Scientist: A phenylalanine on a strand sits amid the arginines of this site on RNA 2',3'-cyclic phosphodiesterase from Frankia.

The target is: MATRLFVAAVPPPEVAEALLAAVRRTRAAAADLRWTTPDQWHVTFAFLGPVPDDRRAELGVRLARVARRHGPFAVETVGGGRFGDRVLWTAVRQPPPVTADASVDGIAAAAAAAAGDVAGSRASPRLTALAVGVRRAAERAGAARRNTRPLRAHLTLARVPNGRGRALEPLVELLRADVPPLPWSVERLILMSSSGGGESGSSPTYRAETVWDLVGGQPSVEGSAGR

The starting nanobody, numbered sequentially rather than by an antibody scheme, is: QVQLVESGGGMVQPGGSLRLSCAASGFTFSDASMSWVRRAPGKGPEWVSTIHDEGDTTNYADSVKGRFTISRDNAKNTLYLQMNSLKPEDTALYYCAAFLELIEEYHWGQGTQVTVSS

Colleague: Every structure and binding outcome here comes from a model, with no assay behind it.

Scientist: The first trial is Glu104Thr+Glu105His, in CDR3. Binder Glu104 hydrogen-bonds to target His154, and Glu105 forms salt bridges with target Arg34 and Arg159. Is this a downgrade?

Colleague: Yes, a large predicted downgrade, with no reliable pose. Removing acids from such a basic site is a plausible cause.

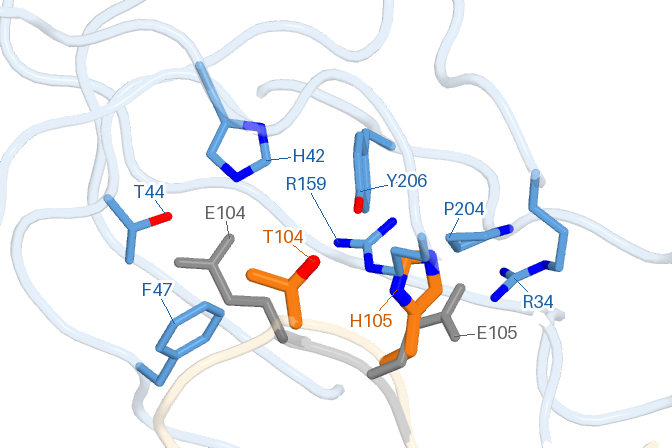
Glu104Thr+Glu105His is overlaid on the earlier pose, with old side chains gray, new ones orange, and target residues, including Arg34 and Arg159, blue. Only one of the repeated predictions is pictured each time, with dashes for its possible hydrogen bonds; the text counts only contacts that most of the models share.

Scientist: Binder Phe99, in CDR3, rests on that phenylalanine, target Phe47. Will Phe99Val+Glu104Asn engage the target more strongly?

Colleague: No, far less strongly, by prediction. The pose is uncertain, and I cannot separate the two effects.

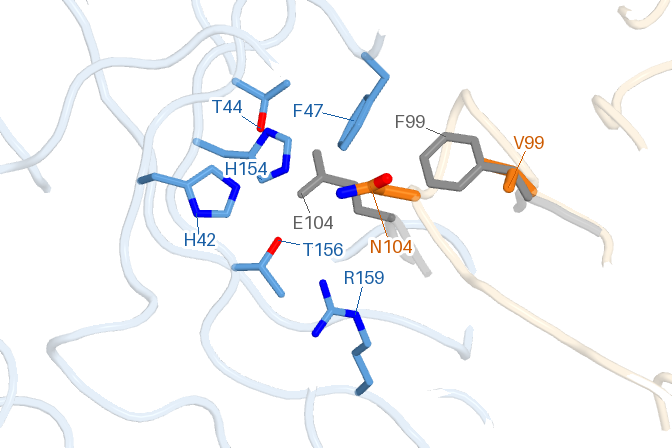
Phe99Val+Glu104Asn is overlaid on the earlier pose beside target Phe47 and His154.

Scientist: Would Phe99Tyr+Leu102Lys, changing the residues against target Phe47 and Phe83, be a step backward?

Colleague: Yes, predicted binding worsens. No dependable pose emerges, though lysine may be unwelcome among arginines.

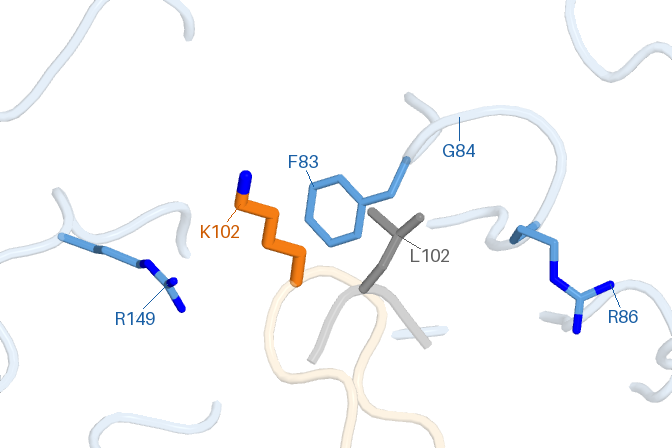
Leu102Lys is shown with target Phe83, Arg86 and Arg149.

Scientist: His52 in CDR2 touches target Arg145, and Tyr106 in CDR3 touches target Arg4. Should His52Asn+Tyr106Phe count as a downgrade?

Colleague: Yes, a severe one in the model. The binder cannot be placed confidently, so contacts offer no explanation.

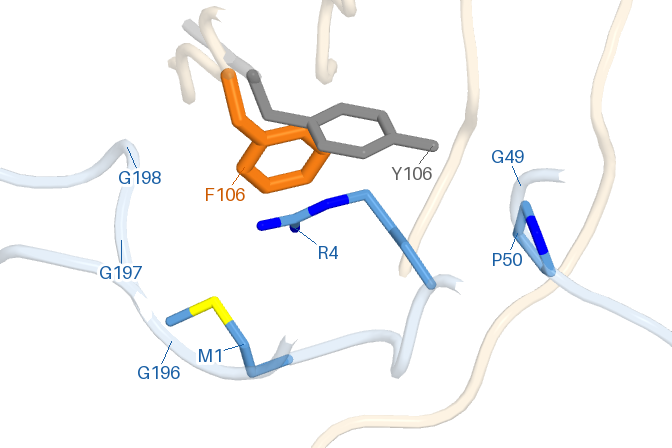
Tyr106Phe is shown with target Met1, Arg4 and Gly198.

Scientist: Will Glu104Gly alone, removing the side chain bonded to target His154, strengthen binding?

Colleague: No, predicted binding is far weaker, again without a settled pose. This suggests the glutamate matters, although glycine may also loosen the loop.

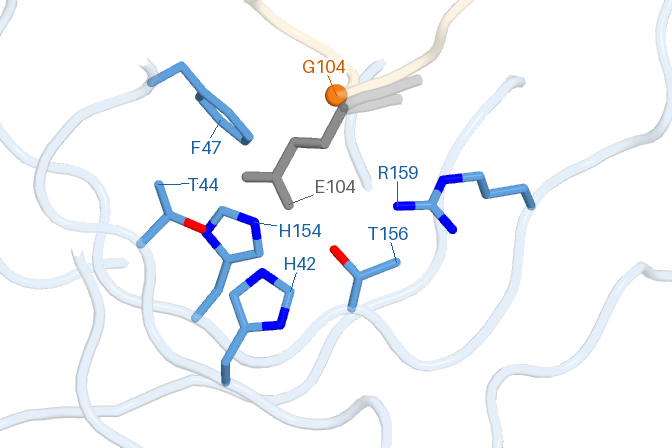
Glu104Gly is overlaid on the earlier pose near target His42, Thr44 and His154.

Scientist: Would His52Tyr, at the contact with target Arg145, set the binder back?

Colleague: No, it is a predicted step forward and becomes the working design. Tyrosine keeps that contact, while binder Val37 reaches target Met1 and binder Asn59 hydrogen-bonds to target Arg55. The larger ring may seat the binder better.

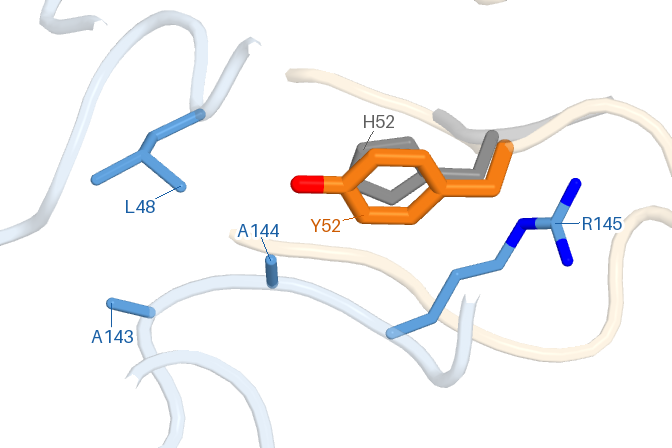
His52Tyr is shown with target Leu48, Ala143, Ala144 and Arg145.

Scientist: Binder Leu102 now lies against target Arg149. Is Leu102Ile a downgrade?

Colleague: No, essentially a lateral move in the model, so leucine stays. Isoleucine makes a backbone hydrogen bond to target Arg152, perhaps an even trade.

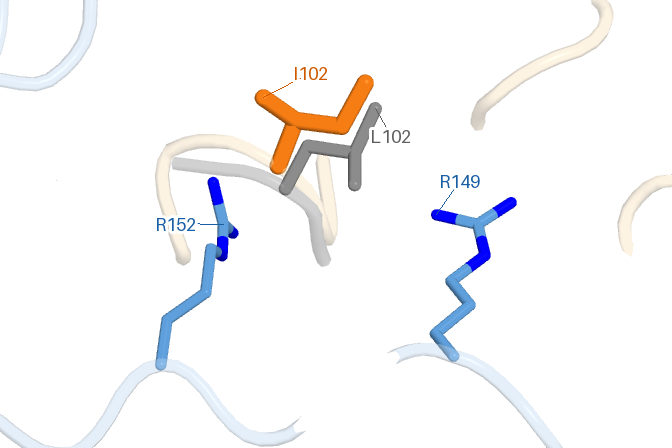
Leu102Ile is shown with target Arg149 and Arg152.

Scientist: Ser33 in CDR1 has no steady partner. Will Ser33Trp make the binder hold more strongly?

Colleague: Yes, more strongly by prediction, and it is kept. Tryptophan covers target Phe47 and Leu48, probably burying surface that serine cannot reach. Binder Thr57 also meets target Arg145, while binder Val37 loses its contact.

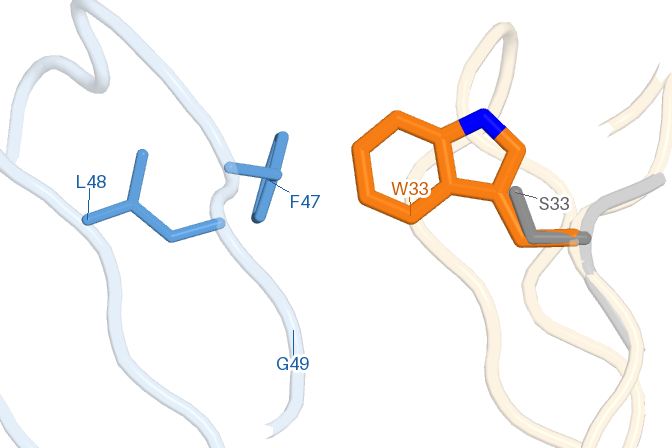
Ser33Trp is shown with target Phe47, Leu48 and Gly49.

Scientist: In CDR2, Thr50 grazes target Pro50 and Asp53 grazes target Arg149. Would Thr50Ile+Asp53Met be a step backward?

Colleague: No, the prediction is more like standing still, and neither is kept. Isoleucine packs against Pro50 and methionine brushes target Arg145, which binder Thr57 lets go. Gains and losses may cancel.

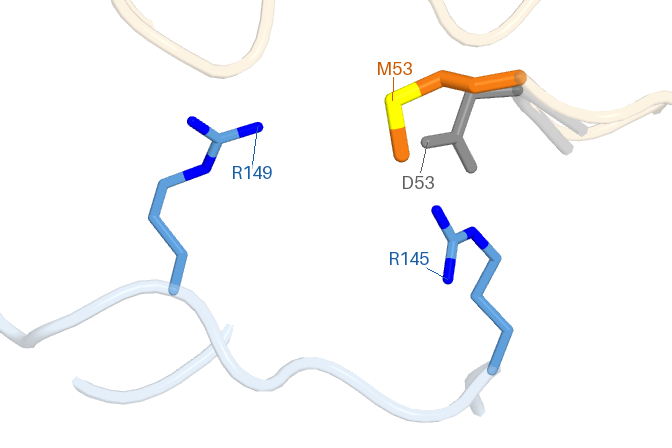
Asp53Met is shown with target Arg145 and Arg149.

Scientist: Binder Asn59 touches target Pro52 and bonds to Arg55, while binder Tyr106 leans on target Arg4. Is Asn59Leu+Tyr106Phe a downgrade?

Colleague: Yes, a predicted downgrade. Phenylalanine keeps Arg4 and adds target Met1, but leucine keeps only Pro52. The lost hydrogen bond may be responsible, though this pair cannot establish that.

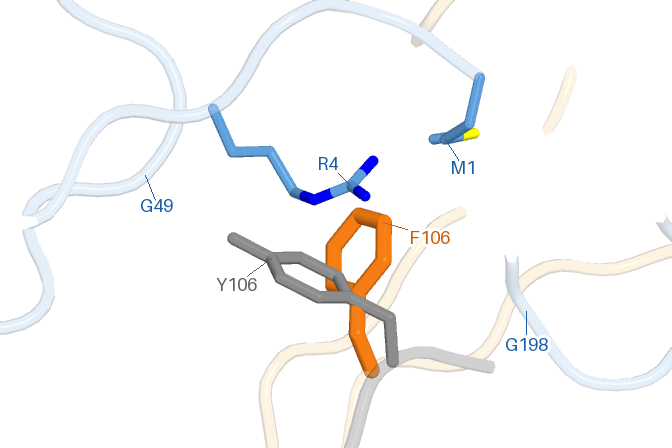
Tyr106Phe is shown with target Met1, Arg4 and Gly49.

Scientist: Binder Glu54 has no stable contact, and Glu105 now pairs with target Arg86 and Arg159. Will Glu54Asp+Glu105Asp engage more strongly?

Colleague: Yes, modelled binding is stronger, and both join the working design. Asp54 touches target Arg145, while Asp105 pairs with target Arg34 and still rests on Arg159. Shorter acids may fit these arginines better, but neither earns the credit alone.

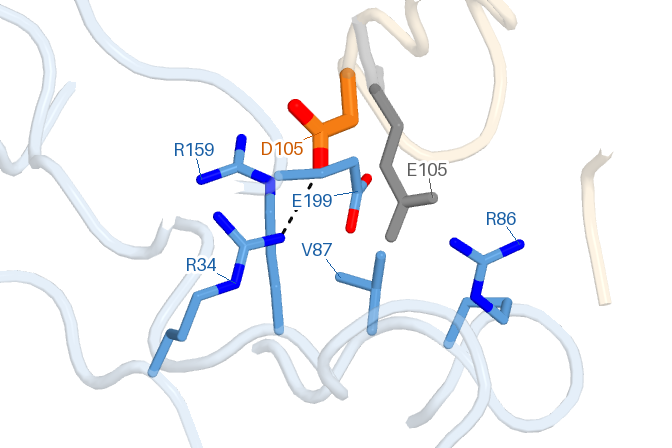
Glu105Asp is shown with target Arg34, Arg86 and Arg159.

Scientist: Binder Ile103 sits against target Arg86 and Val87, with a backbone hydrogen bond to Arg159. Would Ile103Leu lose ground?

Colleague: No, predicted binding holds level, and isoleucine stays. Leucine adds target Phe83 but loses the hydrogen bond, possibly offsetting the gain.

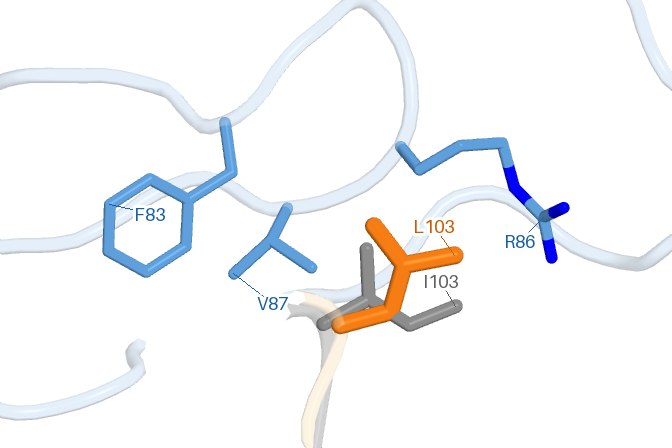
Ile103Leu is shown with target Phe83, Arg86 and Val87.

Scientist: Binder Asp53 now bridges target Arg145 and Arg149, and Tyr106 still meets target Arg4. Is Asp53Asn+Tyr106Phe a downgrade?

Colleague: Yes, the model marks it down. Asparagine has no steady contact, phenylalanine adds target Met1, and binder Glu104 trades bonds to target His154 and Thr156 for Thr44. The lost salt bridges probably matter. Methionine is tolerated in the earlier pair, but there the aspartate it replaces is hardly engaged.

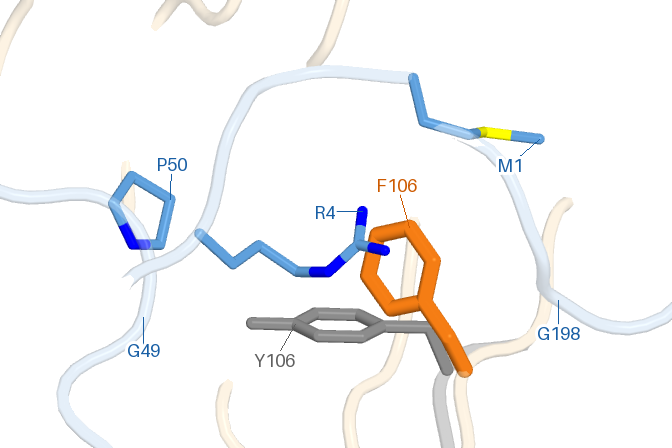
Tyr106Phe is shown with target Met1, Arg4 and Pro50.

Scientist: Will Tyr106Phe by itself, at that Arg4 contact, bind more strongly?

Colleague: No, about as strongly by prediction, so tyrosine stays. Phenylalanine only skims Arg4. The hydroxyl seems dispensable, which points to His52Asn, Asn59Leu and Asp53Asn in the earlier losses, although the first two come in different backgrounds.

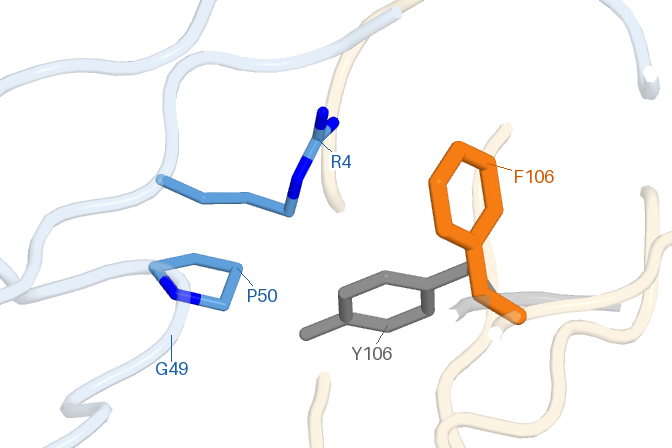
Tyr106Phe is shown with target Arg4, Gly49 and Pro50.

Scientist: Binder Trp33 contacts target Phe47, Leu48 and Arg145, and binder Phe99 also meets Phe47. Would Trp33Tyr+Phe99Asp be a step backward?

Colleague: No, a predicted step forward, and both are kept. Tyrosine retains the packing and hydrogen-bonds to Arg145 and the Phe47 backbone. Aspartate still touches Phe47 and adds a salt bridge to target Arg4. Both seem to add polar partners while preserving packing, though their shares are unknown.

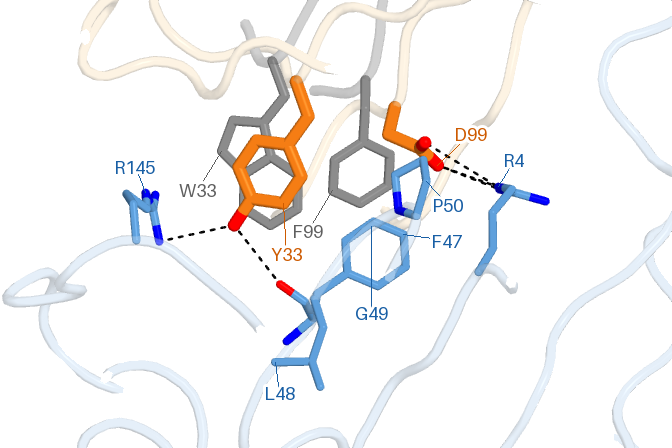
Trp33Tyr+Phe99Asp is shown with target Arg4, Phe47, Leu48 and Arg145.

Scientist: Binder Tyr33 makes those hydrogen bonds, and Leu102 touches target Phe83 and Arg152. Is Tyr33Phe+Leu102Tyr a downgrade?

Colleague: Yes, a computed downgrade. Phenylalanine keeps the packing without the hydrogen bonds, and the new tyrosine keeps Phe83 but loses Arg152. Either loss could explain it.

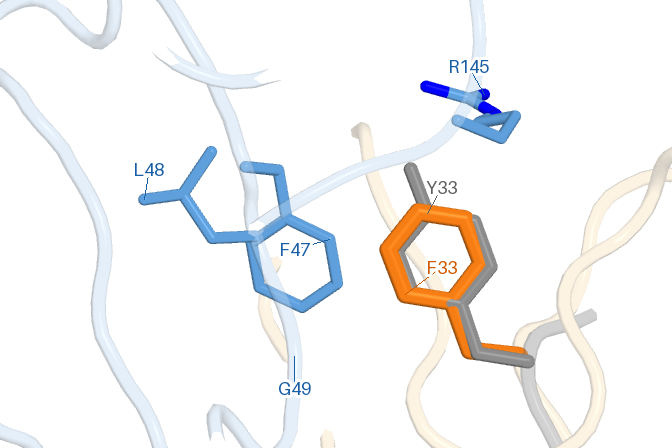
Tyr33Phe is shown with target Phe47, Leu48 and Arg145.

Scientist: Which design ranks highest overall?

Colleague: The one carrying Ser33Tyr+His52Tyr+Glu54Asp+Phe99Asp+Glu105Asp. It is predicted to bind far better than the start, with a confidently modelled interface.

Its sequence is: QVQLVESGGGMVQPGGSLRLSCAASGFTFSDAYMSWVRRAPGKGPEWVSTIYDDGDTTNYADSVKGRFTISRDNAKNTLYLQMNSLKPEDTALYYCAADLELIEDYHWGQGTQVTVSS

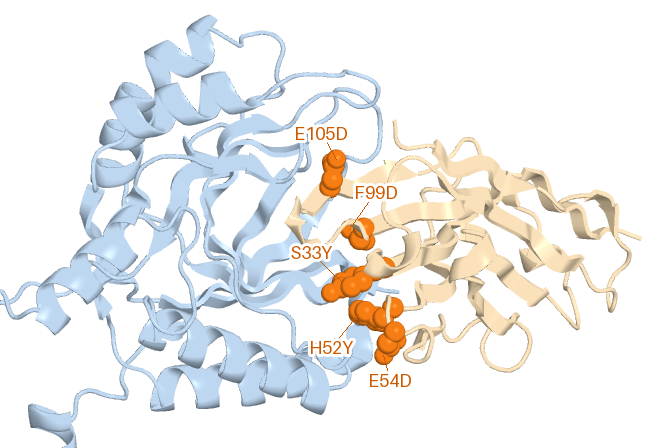
The whole final complex shows the target in pale blue, the binder in pale orange, and side chains that differ from the start as orange spheres.

Scientist: What does this target want from a binder?

Colleague: The predictions favor acids facing its arginines: binder Asp53 against target Arg145 and Arg149, Asp99 against target Arg4, and Asp105 against target Arg34 and Arg86. They also favor keeping binder Glu104, which ends up hydrogen-bonded to target His42 and Thr44.

Around target Phe47, Leu48 and Arg145, they prefer aromatic rings at binder positions 33 and 52, where tyrosines can both pack and bond to the target backbone. Binder Asn59 supplies a polar partner for target Arg55. Leucine or isoleucine serves at binder positions 102 and 103, near target Phe83, and either tyrosine or phenylalanine serves at 106.

The clearest thing to avoid is losing Glu104. On the weaker evidence of paired substitutions, the predictions also disfavor asparagine at 52, leucine at 59, lysine or tyrosine at 102, and neutralizing Asp53 once its salt bridges are in place.